Arginines, Acids and Aromatics: Building a Helical Binder for RsfS

The chosen face of the ribosomal silencing factor RsfS poses a mixed chemical problem. Acidic side chains on its strands call for positive partners, yet they lie close to tryptophan, tyrosine, phenylalanine and leucine side chains that call for nonpolar contact. Beside them runs a polar loop whose backbone can also form hydrogen bonds. A binder must satisfy all three on one surface.

The target is bacterial RsfS, possibly one domain of it: MDTEQLLKTITSVIEDLKGLEVLSINVENKNAFADYMVLCHGTSSAHVKGISDKIGLTLKKEHLLPLGVEGYNEGQWVLMDYDAVIVHIFTESIRDAYQLEDLYKTTVNRDEPCEKSE

The binder is an 85-residue helical miniprotein, and the first parent sequence is: GELEEEEAERMAAYLRYLKENEPEFREYLERLKERLRRLGKENPPEFAREFRRREFRIILRRFAKEEGKIDEEIIDRVIEIVLRQ

Structure prediction before any mutation:
Amino acid sequence: MDTEQLLKTITSVIEDLKGLEVLSINVENKNAFADYMVLCHGTSSAHVKGISDKIGLTLKKEHLLPLGVEGYNEGQWVLMDYDAVIVHIFTESIRDAYQLEDLYKTTVNRDEPCEKSE
Amino acid sequence: GELEEEEAERMAAYLRYLKENEPEFREYLERLKERLRRLGKENPPEFAREFRRREFRIILRRFAKEEGKIDEEIIDRVIEIVLRQ
């Protein structure tokens, strides 16, 4: 399964399970060895775990297992490492608190103030 | 314990070997160190710590073929050793 097919499968599963604010970011030359990062959030830890479960089961039918899964037991921030694609599934509160996508969408520019820009 | 320290040293030694012998890996580590510095300035310490752990588990899975779950104590030791230089 190539990267484009993998990405479409993951995002389709998230949408089918009513994952919210689905975002795909090309991170190929930014921070990680992955090509894409997919973020979404659920309305509860059970919803987050349910999304993670369906992604895992759907891709397992295609004979693809993740290299790693983190945070499943707590269901607050689940990371699924599919090599070319890293999936992040948050509860809404944790997504709001962490704003992980800002680290990948926003490159630090000289014009952007630091914490002590003055 | 003692076994955890030996595992961390083994993993770190392999990553150090890659740093010394693979220019692309060395460049990646330099970019990662800069990102982690910015992350620590702009985010809660708890998030920065967990992000760092997860990033290094990804690295170890890809480069050292360390499959499965790596204990927090082991990964923290690997991070300390590798990023100290």

Both the structures and the verdicts below are computed: a structure prediction model judges each interface, and no assay has tested any of them. Each candidate is compared with the current parent sequence and replaces it only if predicted to be better.

The first candidate carries Arg54Phe, in the middle of the binder's helix 3. Arg54Phe makes binding much weaker, by prediction. In the parent sequence, Arg54 packs against target residues Glu70, Trp77 and Leu79, and its side chain hydrogen-bonds to the backbone of Trp77. Phe54 still touches all three residues but loses the hydrogen bond. The likely reason is that phenylalanine has neither the charge nor the polarity to replace arginine beside Glu70. The parent sequence stands.

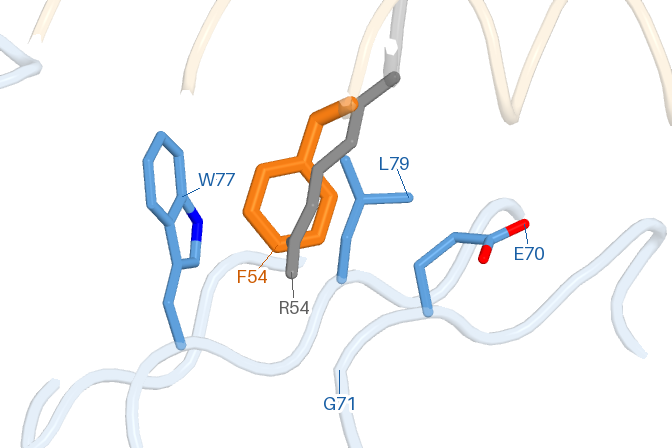
Close-up of Arg54Phe, with the old side chain in gray, the new one in orange and target residues Glu70, Gly71, Trp77 and Leu79 in blue. In every panel, a dashed line is a polar contact in that particular model; the description keeps to bonds found in a majority of the models.

The next candidate carries Arg61Phe, two helical turns further along helix 3. In our computational screen, Arg61Phe was predicted to weaken binding greatly. Arg61 packs on the target's Leu67 and Gly68 and forms salt bridges with Glu70 and Asp81. The model cannot place Phe61 with confidence. A neutral ring cannot pair with two acids, which probably accounts for much of the loss. The parent sequence is kept.

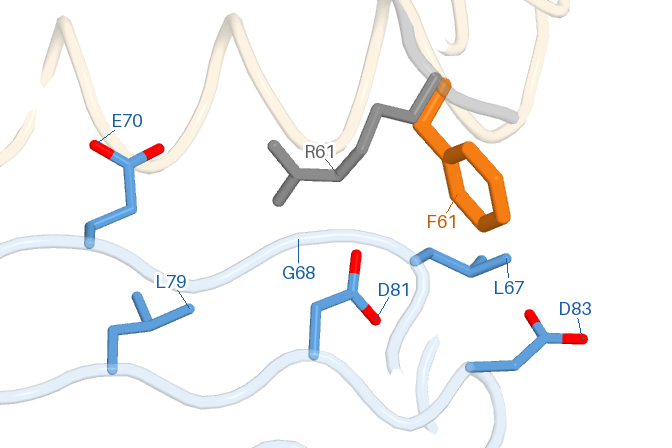
Close-up of Arg61Phe, laid onto the earlier design's pose, with target residues Leu67, Gly68, Glu70, Leu79, Asp81 and Asp83.

Attention now moves to helix 2 and the target's polar loop. Tyr28Lys — predicted call: better. Tyr28 packs on the target's Asn31, Ala32 and Phe33. Lys28 keeps only the contact with Phe33, but its side chain gains a hydrogen bond to the backbone of Ala32. It seems that this loop does not need a large aromatic partner here. Lys28 is carried forward in the new parent sequence.

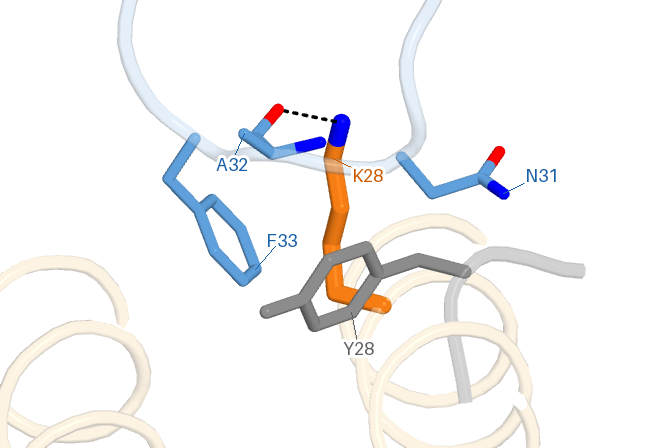
Close-up of Tyr28Lys, with target residues Asn31, Ala32 and Phe33.

Back on helix 3, the mutation is Ile58Ala. Ile58Ala makes binding no different, by prediction. Ile58 packs on the target's Phe33 and Ile86; the smaller Ala58 keeps Phe33 and gives up Ile86. The contact with Ile86 therefore appears to contribute little. The parent sequence keeps Ile58.

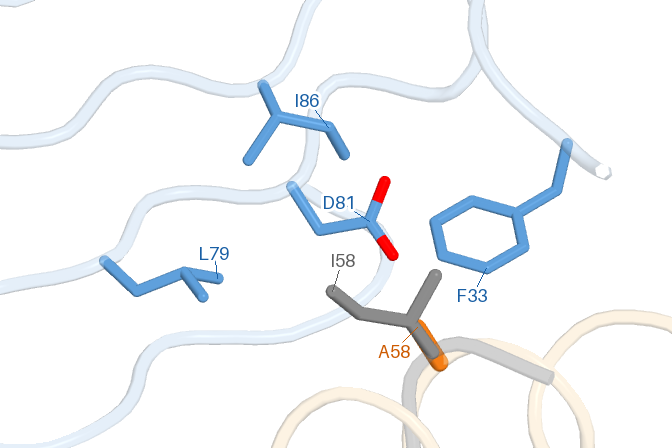
Close-up of Ile58Ala, with target residues Phe33, Leu79, Asp81 and Ile86.

The following candidate tests Arg62Leu, next to Arg61. In our computational screen, Arg62Leu was predicted to weaken binding greatly. Arg62 packs on the target's Phe33, forms salt bridges with Asp81 and Asp83, and hydrogen-bonds through its side chain to the backbone of Asp83. Leu62 has no confidently modelled position. Leucine could suit Phe33, but it leaves the two aspartates without a charged partner, a probable cause of the drop. Arg62 remains.

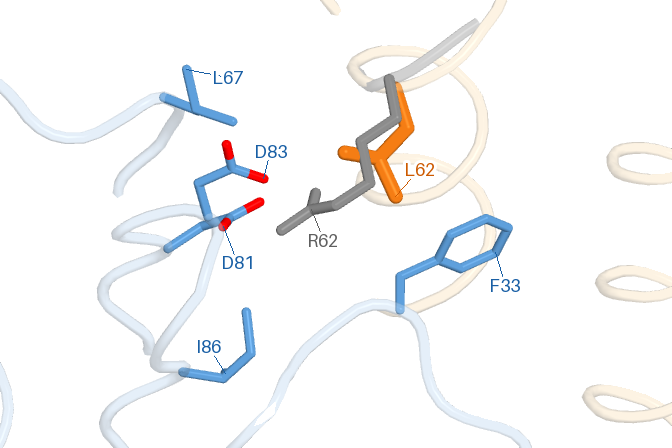
Close-up of Arg62Leu, laid onto the earlier design's pose, with target residues Phe33, Leu67, Asp81, Asp83 and Ile86.

Position 28 is now lysine, and the mutation is Lys28Arg. Lys28Arg — predicted call: no difference. Arg28 still packs on the target's Phe33 but loses the side-chain hydrogen bond to the backbone of Ala32. Since the prediction holds steady without it, that bond is probably not critical. Lys28 stays in the parent sequence.

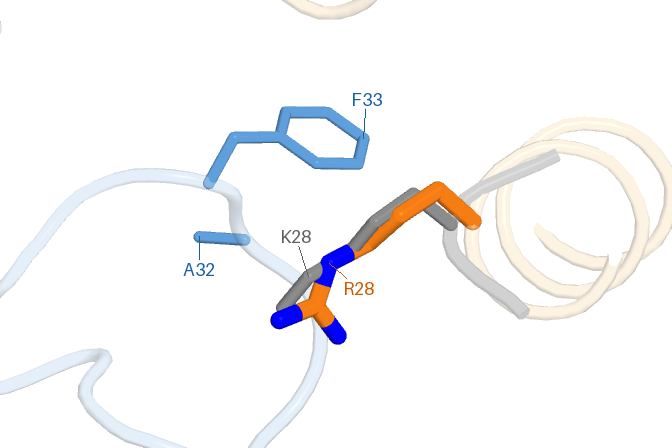
Close-up of Lys28Arg, with target residues Ala32 and Phe33.

Arg61 is now exchanged for a flexible, nonpolar side chain, in Arg61Met. Arg61Met makes binding much weaker, by prediction. Both salt bridges, to the target's Glu70 and Asp81, disappear, and Met61 makes only marginal contact with Leu67. Neighboring Arg57 gains packing against Glu70, evidently without making up the loss. As with phenylalanine, the missing charge is the likeliest explanation. The parent sequence is unchanged.

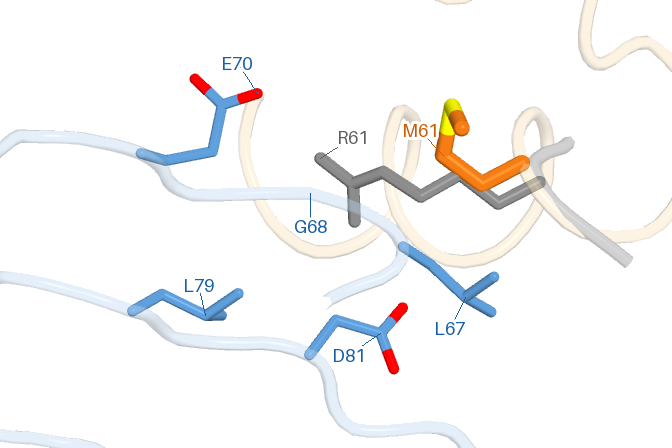
Close-up of Arg61Met, with target residues Leu67, Gly68, Glu70, Leu79 and Asp81.

A double candidate combines Arg31Tyr, on helix 2, with Arg61Tyr, on helix 3. In our computational screen, the pair was predicted to weaken binding greatly. Arg31 had packed on the target's Asn31; Tyr31 only grazes Lys30 and Asn31. Tyr61 keeps Leu67 but loses Gly68 and both salt bridges, and the binder's Glu55 loses its hydrogen bond to Tyr104. The lost charge at position 61 may weigh most, though the pair does not separate the two effects. Neither mutation is carried forward.

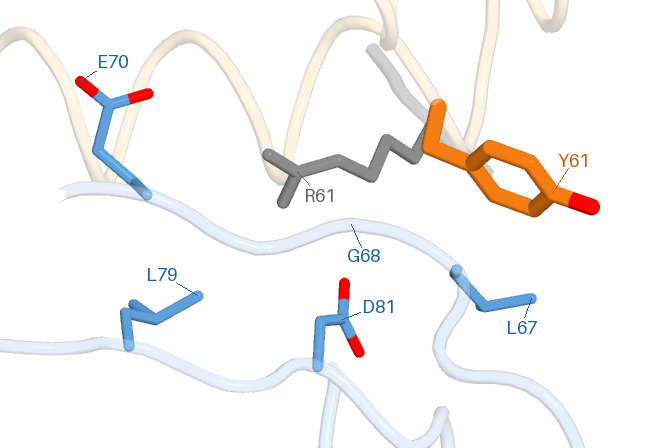
Close-up of Arg61Tyr, with target residues Leu67, Gly68, Glu70, Leu79 and Asp81.

The next mutation is Ile59Tyr, on helix 3. Ile59Tyr — predicted call: much worse. Ile59 packs on the target's Phe33, and so does Tyr59, while the binder's Leu32 even gains contact with Phe33. The contacts do not explain the size of the drop. Ile59 is retained.

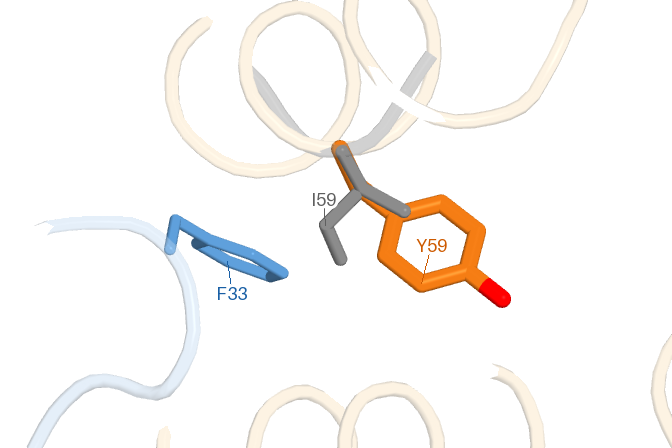
Close-up of Ile59Tyr, with target residue Phe33.

Another pair, Lys28Thr and Arg31Lys, falls on helix 2 beside the target's loop. Together, Lys28Thr and Arg31Lys make binding stronger, by prediction. Thr28 packs on Ala32, giving up Lys28's contact with Phe33 and its hydrogen bond. Lys31 keeps Asn31 and adds Ala32, while the binder's Arg35 gains a side-chain hydrogen bond to the backbone of Lys30. Smaller or more flexible side chains may suit this loop, but the gain cannot be assigned to either mutation. Both enter the new parent sequence.

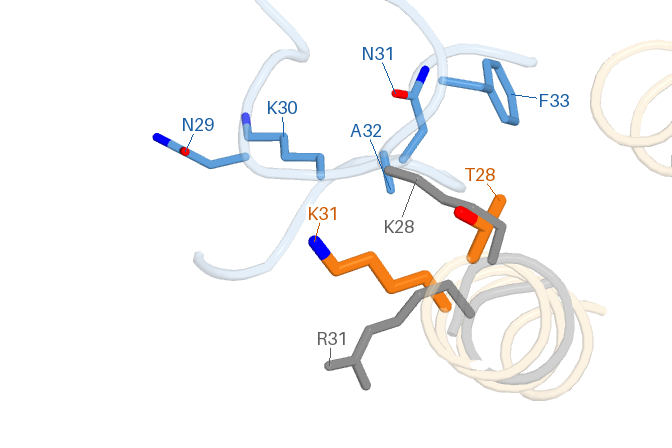
Close-up of Lys28Thr and Arg31Lys, with target residues Asn29, Lys30, Asn31, Ala32 and Phe33.

Arg62 is then replaced by an acid, in Arg62Glu. In our computational screen, Arg62Glu was predicted to weaken binding greatly. In the current parent sequence, Arg62 packs on the target's Phe33, bridges Asp81 and Asp83, and hydrogen-bonds to the backbone of Phe33 and Asp83. Glu62 is not placed confidently. Its negative charge would probably be repelled by the two aspartates. Arg62 stays.

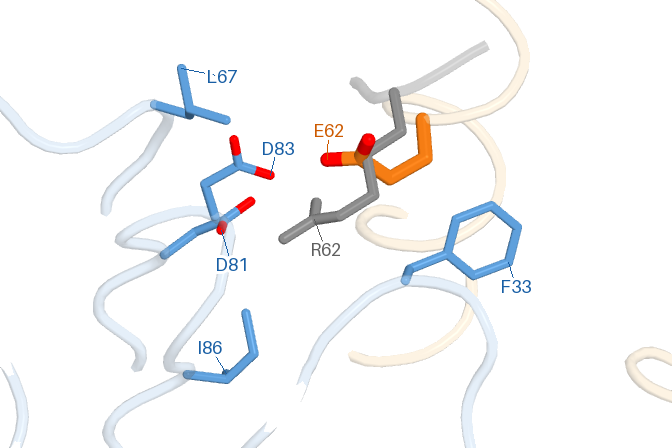
Close-up of Arg62Glu, with target residues Phe33, Leu67, Asp81, Asp83 and Ile86.

Two loop mutations come next, Lys41Leu and Ile70Leu. Lys41Leu with Ile70Leu — predicted call: much worse. Neither position has a steady target contact before or after. Elsewhere, Arg35 loses its hydrogen bond to the backbone of Lys30 and its packing on Asn31, and Phe47 loses Leu100. Why these changes follow from the mutations is not clear from the contacts, and the pair leaves the responsible one unknown. The parent sequence remains as it was.

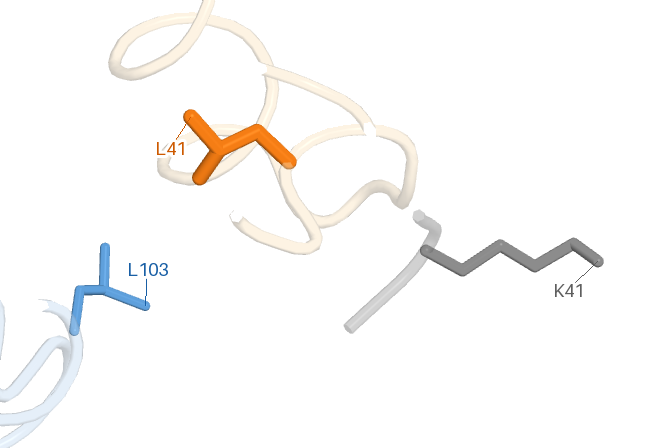
Close-up of Lys41Leu, with the old binder laid onto the new pose and target residue Leu103.

The following pair, Arg54Glu and Arg62Lys, changes two arginines on helix 3. Together, Arg54Glu and Arg62Lys make binding much weaker, by prediction. Arg54 had bridged the target's Glu70, packed on Trp77 and Leu79, and hydrogen-bonded to the backbone of Trp77; Arg62 had served Phe33, Asp81 and Asp83. Neither new side chain is placed with confidence. Putting a glutamate near Glu70 is a plausible cause, but the share due to Lys62 is unknown. Both arginines are kept.

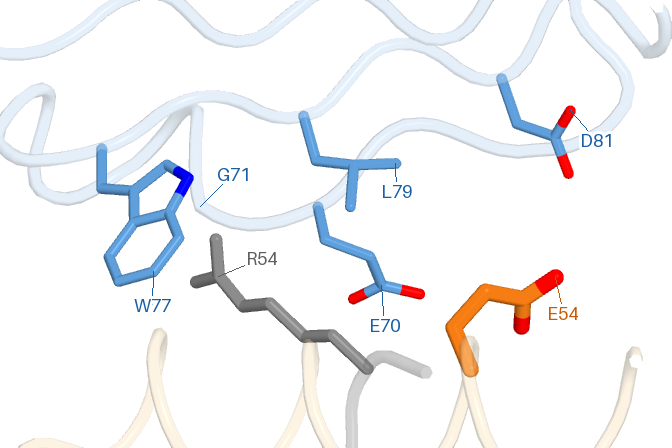
Close-up of Arg54Glu, with target residues Glu70, Gly71, Trp77, Leu79 and Asp81.

Also on helix 3, another candidate joins Glu55Asp to Arg61Ile. In our computational screen, the pair was predicted to weaken binding greatly. Glu55 had packed on the target's Phe33 and hydrogen-bonded to Tyr104, while Arg61 had bridged Glu70 and Asp81. Neither replacement has a confident position. Isoleucine cannot supply the lost charge, which probably matters, though the effect of Asp55 cannot be separated. The parent sequence stands.

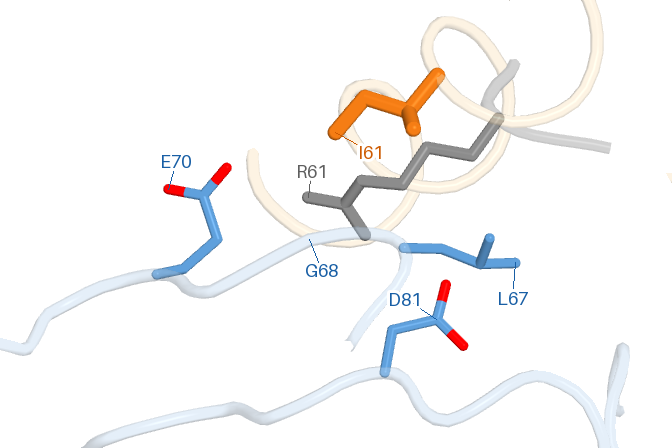
Close-up of Arg61Ile, with target residues Leu67, Gly68, Glu70 and Asp81.

The next pair is Arg35Phe, on helix 2, and Ile59Tyr, seen earlier alone. Arg35Phe with Ile59Tyr — predicted call: much worse. Phe35 gains the target's Leu103 and keeps Tyr104, but loses Asn31 and the hydrogen bond to the backbone of Lys30. Tyr59 still packs on Phe33, where the binder's Phe63 also gains contact. Arg38 loses its contacts with Leu103, and Arg54 its salt bridge with Glu70. Ile59Tyr was already predicted to be very harmful alone, so it may explain much of this result. Neither mutation is adopted.

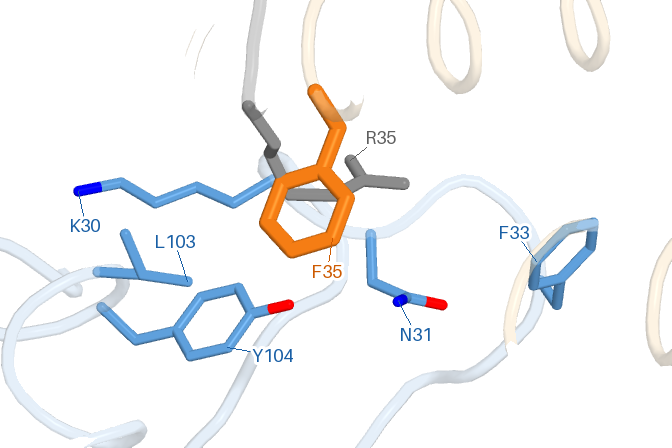
Close-up of Arg35Phe, with target residues Lys30, Asn31, Phe33, Leu103 and Tyr104.

Two nonpolar side chains are trimmed in Leu39Val, in a loop, and Phe51Ala, on helix 3. Together, Leu39Val and Phe51Ala make binding much weaker, by prediction. Val39 keeps its contact with the target's Leu103. Ala51 trades Leu100, Leu103 and Tyr104 for Tyr98 alone, while Phe47 loses Leu100 and Arg38 loses Leu103. The loss of the large aromatic side chain is the likelier cause, but the pair does not prove it. The parent sequence is retained.

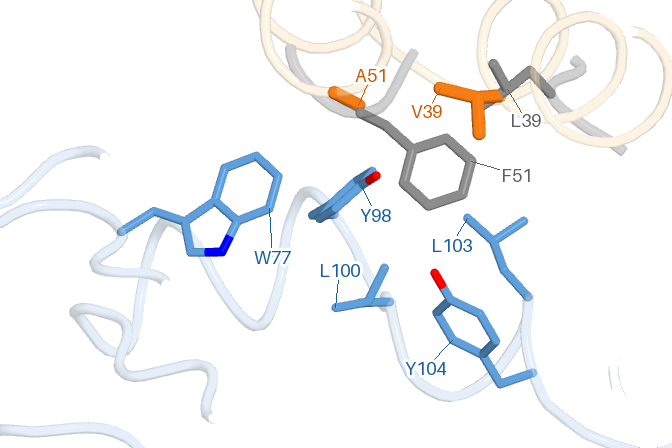
Close-up of Phe51Ala and Leu39Val, with target residues Trp77, Tyr98, Leu100, Leu103 and Tyr104.

Position 35 returns in a single mutation, Arg35Tyr. In our computational screen, Arg35Tyr was predicted to weaken binding. Tyr35 keeps the hydrogen bond to the backbone of Lys30 and the packing on Tyr104, but loses Asn31. The binder's Glu55 also loses its contacts with Phe33 and Tyr104. Tyrosine lacks arginine's charge and flexibility, which may be why it substitutes poorly. Arg35 stays.

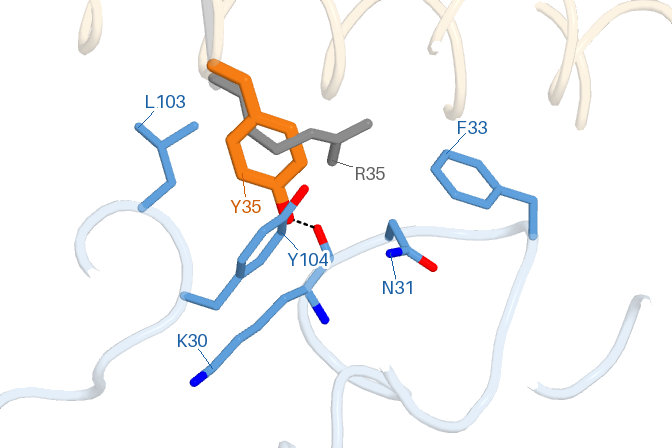
Close-up of Arg35Tyr, with target residues Lys30, Asn31, Phe33, Leu103 and Tyr104.

The best candidate overall is therefore the parent sequence with Thr28 and Lys31, predicted to be far better than the starting design: GELEEEEAERMAAYLRYLKENEPEFRETLEKLKERLRRLGKENPPEFAREFRRREFRIILRRFAKEEGKIDEEIIDRVIEIVLRQ

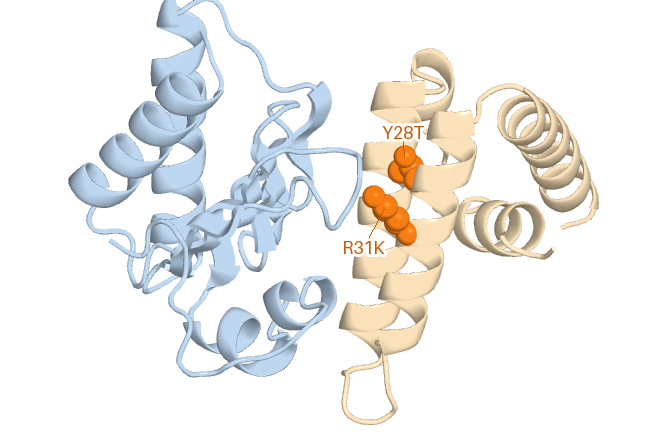
The whole final complex, with the target in pale blue, the binder in pale orange and the side chains that differ from the start as orange spheres.

What does this target want from a binder? The predictions favor a helix 3 rich in arginine. Arg61 should face Glu70 and Asp81: phenylalanine and methionine each fail there alone, and tyrosine and isoleucine fail in pairs. Arg62 should face Asp81 and Asp83, where neither leucine nor glutamate is tolerated; lysine was seen only in a losing pair, so its own effect is open. Arg54 should serve Glu70 and Trp77, since phenylalanine keeps the packing but not the predicted strength. Arg57 also bridges Glu70, though it was never varied.

Around these charges, the predictions favor nonpolar side chains. Phe47 and Phe51 cover the patch formed by Trp77, Tyr98, Leu100 and Leu103, although the evidence for Phe51 comes from a pair and Phe47 was not tested. Ile59 should not become tyrosine, for reasons the contacts do not show, whereas Ile58 tolerates alanine.

On helix 2, the loop from Lys30 to Phe33 does not need an aromatic at position 28. Threonine there and lysine at position 31 work well together, and arginine at position 35 is preferred to tyrosine. Above all, the predictions advise against neutral or acidic side chains where an arginine meets the target's acids, even when the replacement can still make nonpolar contact.